# Design review: a minibinder for Arsenicicoccus nitroreductase

Target, the nitroreductase from Arsenicicoccus: MARMRLEDLPATGTCDLTTIGRRSGTERTVEIWFVRVDGAVHVVGTPGPRSWIANLRADPRASLSFGDSEFRVVATEVTDVSAREHVARGAWDVQPWYTAQGHSIDDWVARSPMVRLALTP

Starting binder: DDDEDDDNPRSPEGRENFLKNLEKAMKTGDRELLKIMLKVAEQGSKDENPVVREFWQIMKEILEEYLKR

Folding the sequences together gives this model.
């Protein structure tokens, strides 16, 4: 009995995120961290551009794979500056990898890709 | 290379970046950062992939030894 629900994911972990390529229309998969902030699962990257968030801006449907579980999700980009700081600091609290990378909070707020994931209705 | 892998402890790039940051932190004696880096190594030392796990076990040992003093 090992089928997890999205709300059963740990505070952080490495997952596979599959998005729809905006140019090709085919699935693209990257290995990435997820973090839980305010009870919601987020996917964030260190500051810099990423294809996966560009894909999600064009088509917010995705799947998230963790362990033996797969979730069909819809991504909402975190765009508000205050919300971006909150998400970044929440990620730093649960995932020491992010804290160890040497980027400032201002750099994260300005340039980190951030989405919140919810199950597809 | 159409997609950039995210920088994380399971990738070769993430491990290379960790080593660069570790060298800097040891050179400056930044013990608080080194304690955070030990937490990263502790996470990775439990990885299911034996190549990833071995790297982080070595990092954990290096950091533990450094921080004993």
């Amino acid at each position: 009995m090992a089928r997890m629900r999205l709300e059963d994911l740990p505070a952080t972990g490495t997952c596979d995120l599959t998005t729809i390529g905006r140019r090709s229309g085919t699935e693209r998969t990257v290995e990435i961290w997820f973090v839980r902030v305010d009870g919601a699962v987020h996917v964030v990257g260190t500051p810099g551009p990423r294809s996966w968030i560009a894909n999600l801006r064009a088509d917010p449907r995705a799947s998230l794979s963790f362990g033996d579980s797969e979730f069909r999700v819809v991504a909402t980009e975190v765009t508000d500056v205050s919300a971006r700081e909150h998400v970044a600091r929440g990620a730093w609290d649960v995932q020491p990898w992010y804290t160890a990378q040497g980027h400032s909070i201002d750099d994260w707020v300005a340039r980190s890709p951030m989405v919140r994931l919810a199950l597809t209705p | 290379d159409d997609d950039e892998d995210d920088d994380n402890p399971r990738s070769p790039e993430g491990r290379e970046n960790f080593l660069k940051n570790l060298e800097k932190a040891m050179k400056t004696g930044d013990r608080e950062l080194l304690k955070i880096m030990l937490k990263v190594a502790e996470q990775g030392s439990k990885d299911e992939n034996p190549v990833v796990r071995e790297f982080w076990q070595i990092m954990k040992e290096i950091l533990e030894e450094y921080l004993k003093r």

All structures were computed, and each effect came from comparing predictions, not from measurement.

## R10L + L33I

The binder's loop residue R10 lay against target T14 and formed a salt bridge with target E31, while L33 in helix 3 touched target A100. Set against the starting design, R10L + L33I was predicted to bind less well. The candidate could not be placed reliably on the target, so its contacts were unknown. Leucine cannot replace arginine's charge pairing, which may have contributed.

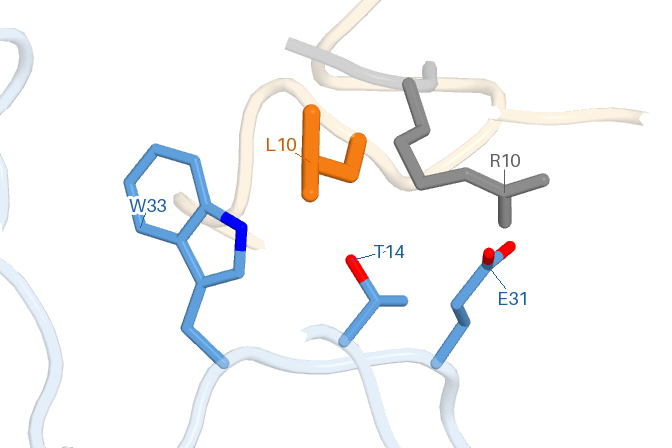
R10L beside target T14, E31 and W33, with the old side chain gray, the new one orange and the target's residues blue. Throughout, dashed lines are the polar contacts of just the one model drawn; the discussion ignores those that don't recur across predictions.

## V40M + Q43T

In helix 3, V40 rested on target P96 and W97, and Q43 hydrogen-bonded to target Q95. The predicted effect of changing both was unfavorable for binding. No dependable complex emerged. Methionine may have crowded the target's rings, and threonine may have been too short to keep the hydrogen bond.

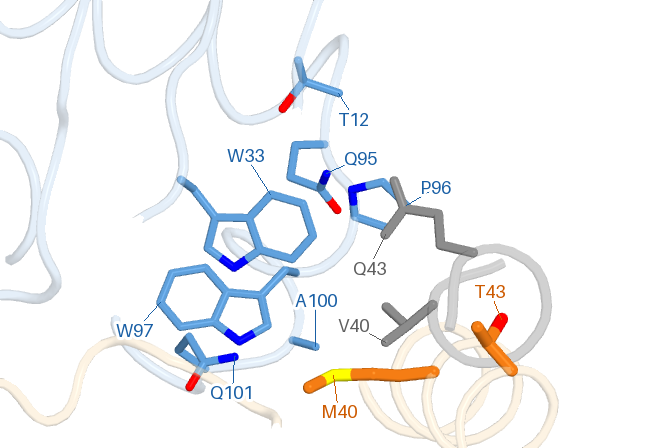
V40M + Q43T near target W33, Q95, P96 and W97.

## D6Y + V40W

This candidate put aromatic rings at D6, which only grazed target E31, and at V40, next to target P96 and W97. The computed verdict was a loss. Its position was uncertain, but tryptophan was plausibly too bulky for the space that valine filled.

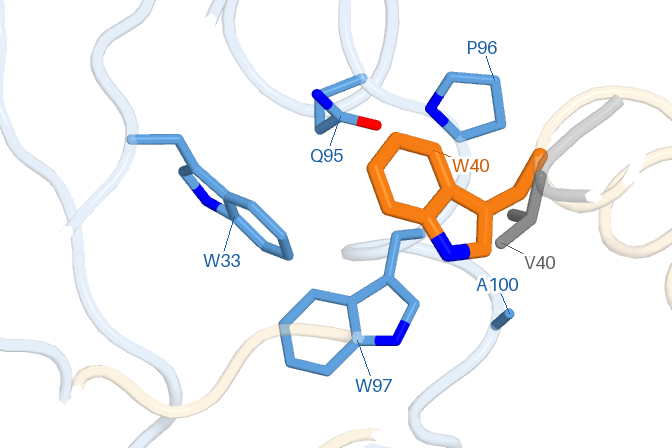
V40W among target W33, P96 and W97.

## D2E + D7E + P9A

D2 formed a salt bridge with target R28, the backbone of D7 hydrogen-bonded to target W97, and P9 nestled against target W33 and W97. Computed against the starting design, the outcome was negative for binding. The new contacts were unresolved. Both acidic changes preserved charge, so their added length or the loss of proline's rigid ring may have been responsible.

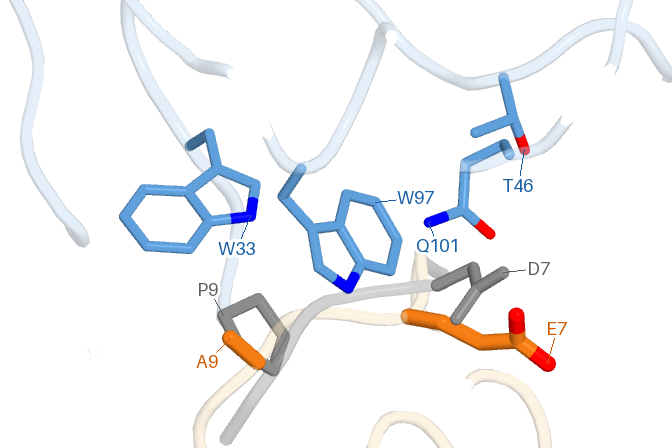
D7E + P9A near target W33, T46 and W97.

## L33H + M37Q

Two hydrophobic residues in helix 3 became polar: L33, which leaned on target A100, and M37, which just brushed it. Predicted binding was superior to that of the start, and this candidate became the working design.

H33 stayed against target A100 and added a hydrogen bond to its backbone, while Q37 had no consistent partner. Contact with target W33 passed from binder N8 to Q43. Satisfying an exposed backbone group may have helped, although neither change was tested alone.

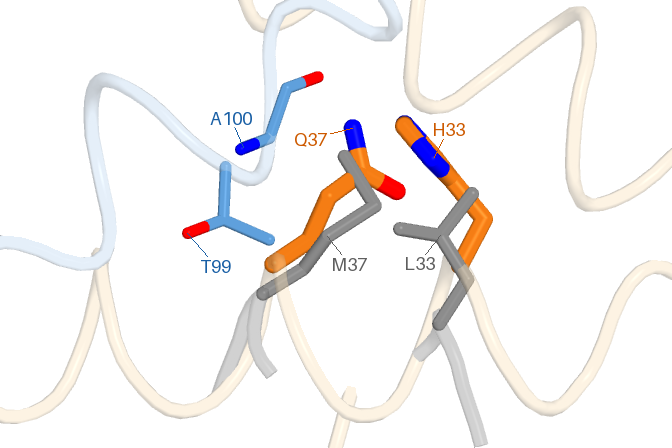
L33H + M37Q beside target T99 and A100.

## D1S + R10Y + G14L

D1 paired with target R28, R10 engaged target T14 and E31, and G14 in helix 2 skimmed target W97. The modelled effect was strongly unfavorable, with no credible binding arrangement. Removing the charges behind both salt bridges was a likely cost, and leucine may have needed room that glycine did not.

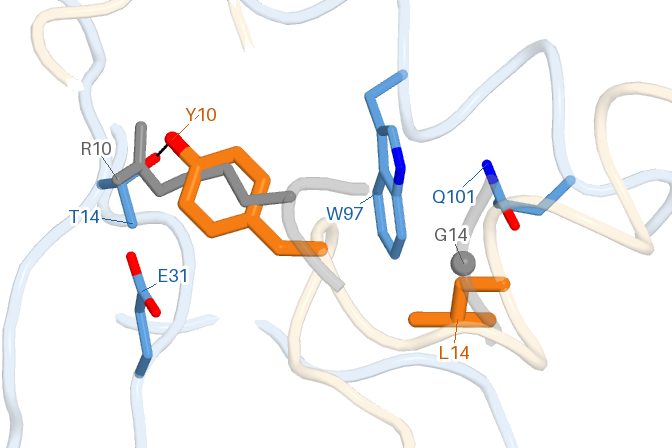
R10Y + G14L with target T14, E31, W97 and Q101.

## H33Q + Q43T

H33 hydrogen-bonded to the backbone of target A100, while Q43 touched target W33 and bonded to target Q95. The verdict on replacing them was a predicted loss. Contacts could not be assigned. Q43T had now appeared in two weaker candidates, suggesting that glutamine's reach mattered.

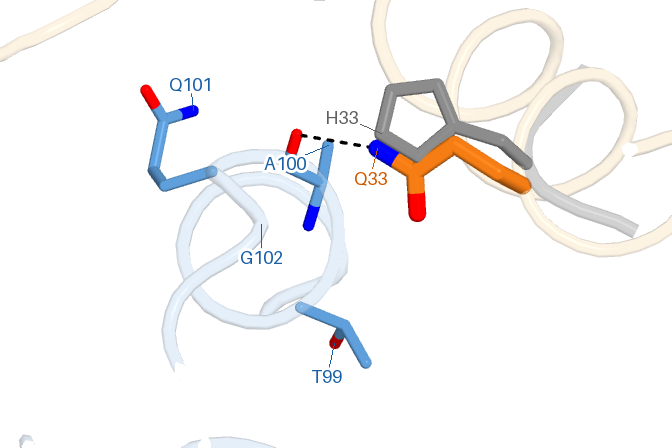
H33Q near target T99, A100, Q101 and G102.

## H33F + V40I

H33 sat on target A100, and V40 on target P96 and W97. Compared with the working design, the computed outcome was sharply negative, and the binder found no reliable placement. Phenylalanine cannot make histidine's side-chain hydrogen bond, and even isoleucine's extra carbon may have been awkward at position 40.

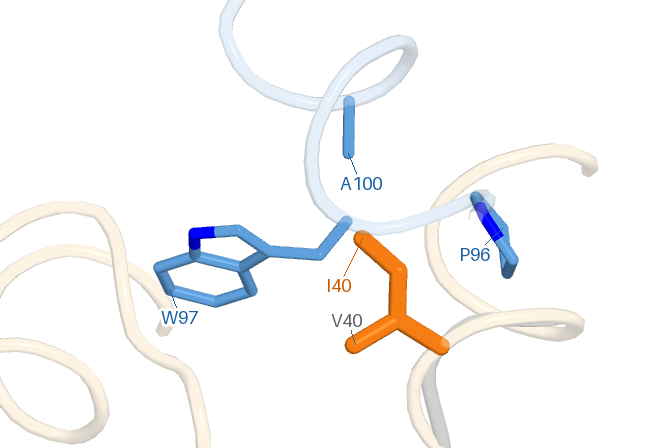
V40I laid onto the earlier design's pose, with target P96, W97 and A100.

## E4D + G44E

Neither E4 in helix 1 nor G44 in helix 3 had a lasting contact with the target. The candidate's predicted binding surpassed that of the working design, and both changes were carried forward.

D4 hydrogen-bonded to the backbone of target S51. E44 took over from Q43 against target W33, and binder W56 regained contact with target W97. Aspartate often accepts backbone hydrogen bonds near the start of a helix, where target S51 lay, while glutamate offered a packing surface that glycine lacked. Either could explain the gain.

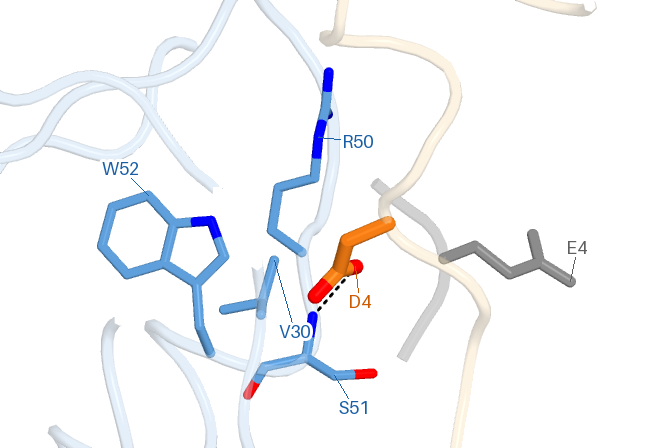
E4D beside target V30, R50, S51 and W52.

## P9Q + V40N

Polar amides replaced P9, which lay against target W33 and W97, and V40, which met target P96 and W97. The expected effect on binding was highly unfavorable. No trustworthy complex resulted. Amides are costly to bury without hydrogen-bond partners, so they probably suited these rings poorly.

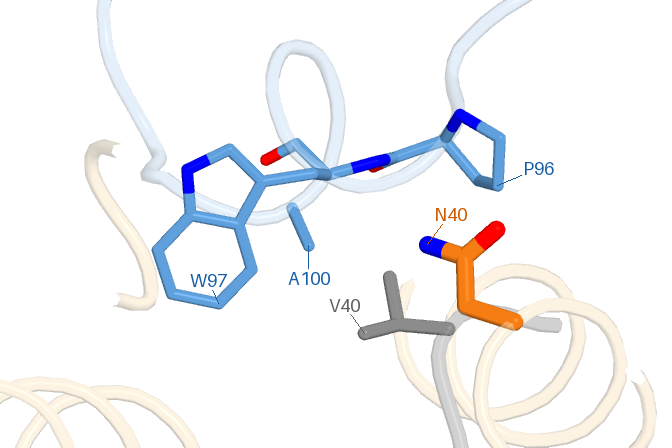
V40N laid onto the earlier design's pose, near target P96, W97 and A100.

## D1E + D2Q + I36M

D1 lightly touched target R28 and S51, the backbone of D2 bonded to target S51, and I36 in helix 3 covered target T99 and A100. The computed verdict was a large loss, with the interface left undefined. Flexible methionine may have fitted less snugly than branched isoleucine, and D2Q removed a negative charge near target arginines.

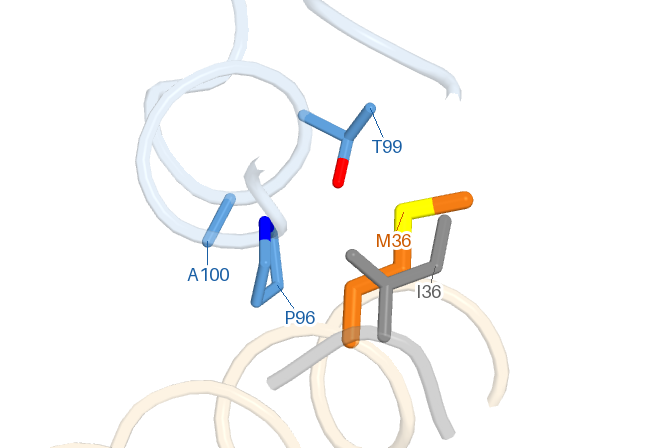
I36M with target P96, T99 and A100.

## D7M + E44D

By now D7 touched target G45 and T46, hydrogen-bonded to target T46 and W97, and formed a salt bridge with target R50. E44 lay along target W33. The computed outcome of changing both was strongly negative. The candidate had no settled position. Methionine could not reproduce aspartate's polar network, a likely cause, though shortening E44 may also have cost packing.

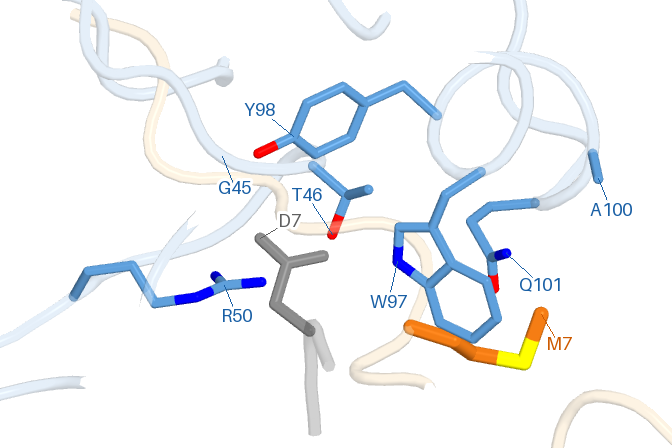
D7M laid onto the earlier design's pose, among target G45, T46, R50 and W97.

## V40I + W56M

V40 and the helix 4 residue W56 both contacted target W97, with V40 also meeting target P96. Against the working design, this candidate's predicted binding was far inferior. Its contacts were uncertain. A second large loss involving V40I pointed toward a tight fit there, without ruling out W56M.

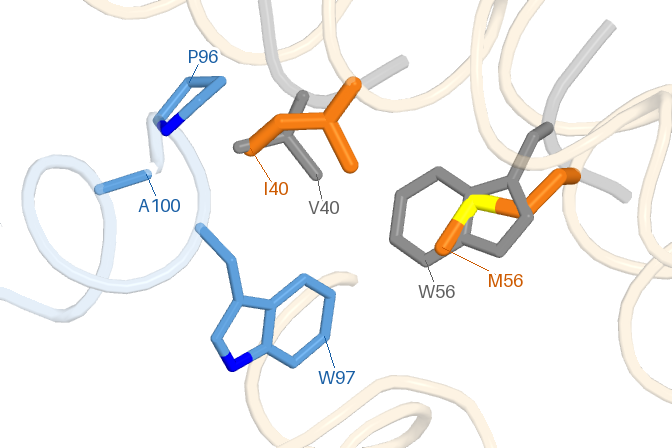
V40I + W56M near target P96, W97 and A100.

## D4A + Q43R

D4 bonded to the backbone of target S51, while Q43 bonded to target Q95 and touched target P96. The predicted effect was unfavorable. R43 kept both of glutamine's contacts, whereas A4 lost hold of the target, although binder D3 picked up a hydrogen bond to target S51. Losing D4 seemed the likelier cause, but arginine's added charge could also have mattered.

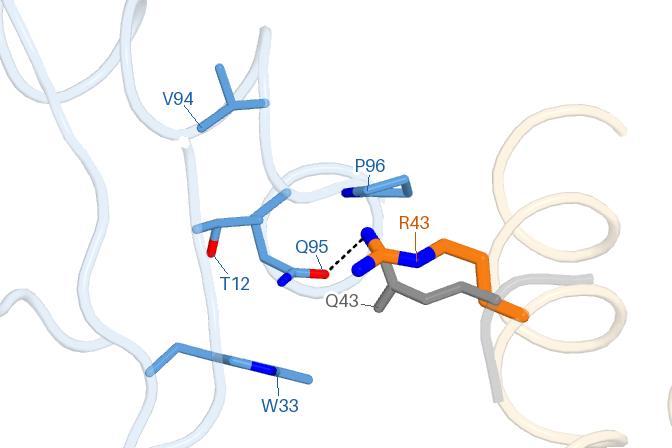
Q43R beside target W33, Q95 and P96.

## D7G + V40K

This candidate removed the D7 side chain from target G45, T46 and R50, and put lysine where V40 met target P96 and W97. The verdict was a heavy predicted loss. No arrangement was convincing. Dismantling a polar network and burying a charge against nonpolar rings were both plausible penalties.

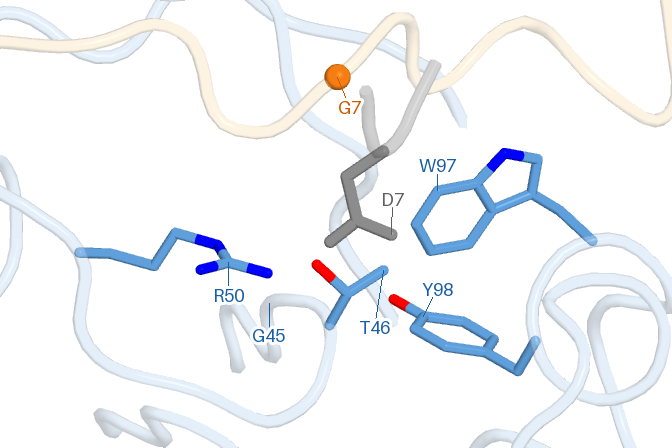
D7G with target G45, T46, R50 and W97.

## W56Y

A single change put a smaller aromatic ring at W56, which had rested against target W97. The computed outcome was positive for binding, and W56Y joined the working design.

Y56 made no persistent target contact. Binder D1 reached target G21 and the backbones of target R22 and R23, while D7 lost its backbone bond to target W97, F18 left that same residue, and Q43 slipped off target P96. The gain belonged to W56Y, but these scattered shifts did not clearly explain it.

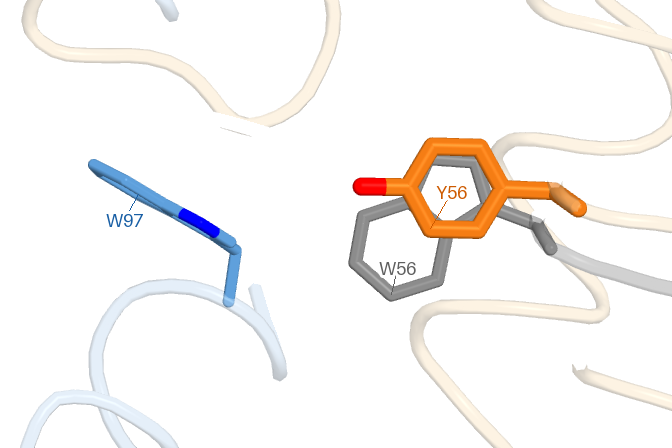
W56Y near target W97.

## D6L + H33L + K39Q

D6 had no stable target partner, H33 touched target A100 but no longer hydrogen-bonded to it, and K39 lay against target P96. Set against the working design, the candidate was predicted to bind better, and all three changes were kept.

L6 grazed target R50 and W97, the restored L33 covered target A100 and G102, and Q39 stayed on target P96. Binder D3 gained contacts with target R50 and D7 with target G45, while D1 left target G21 through R23. With histidine's hydrogen bond already gone, leucine may have offered better packing, though its contribution was not isolated.

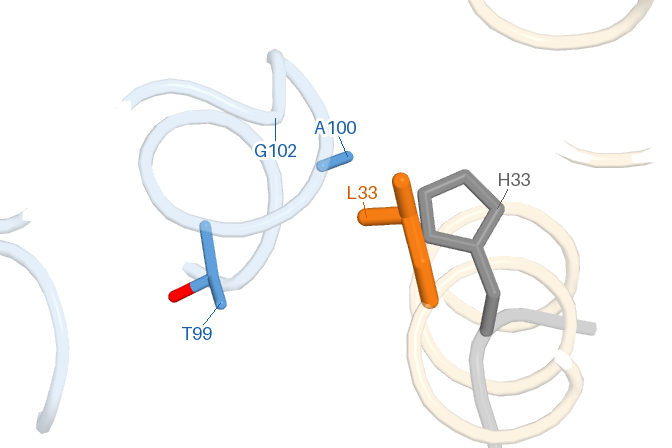
H33L beside target T99, A100 and G102.

## E4D + D6L + M37Q + K39Q + G44E + W56Y

The best design carried these six net changes. It had a confidently modelled interface and was predicted to bind far better than the start.

Final binder: DDDDDLDNPRSPEGRENFLKNLEKAMKTGDRELLKIQLQVAEQESKDENPVVREFYQIMKEILEEYLKR

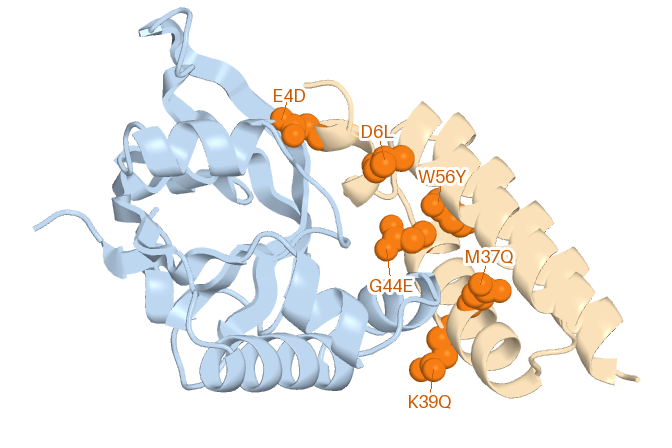
The whole final complex, with the target pale blue, the binder pale orange and side chains that differ from the start as orange spheres.

## What the predictions favored

The predictions favored short acidic side chains near the binder's N-terminus: D4 at the backbone of target S51 and W52, D7 at target T46 and R50, and D1 at target R28. In the following loop, they favored rigid P9 against target W33 and positively charged R10 opposite target E31.

Along helix 3, they favored aliphatic packing, with compact V40 on target P96 and W97, and I36 and L33 around target A100. Longer polar residues bordered this patch: Q37 bonded to the backbone of target A100, Q43 reached target Q95, and E44 lay against target W33. From helix 2, the amides of N17 and N21 bonded to target Q101. Tyrosine was preferred to tryptophan at binder position 56, the only change tested alone.

The changes to avoid were larger, polar or charged replacements for V40, and substitutions at D7, P9, R10 or Q43. Every candidate carrying one was predicted to bind worse, although each also carried other changes, so no single position was proven essential.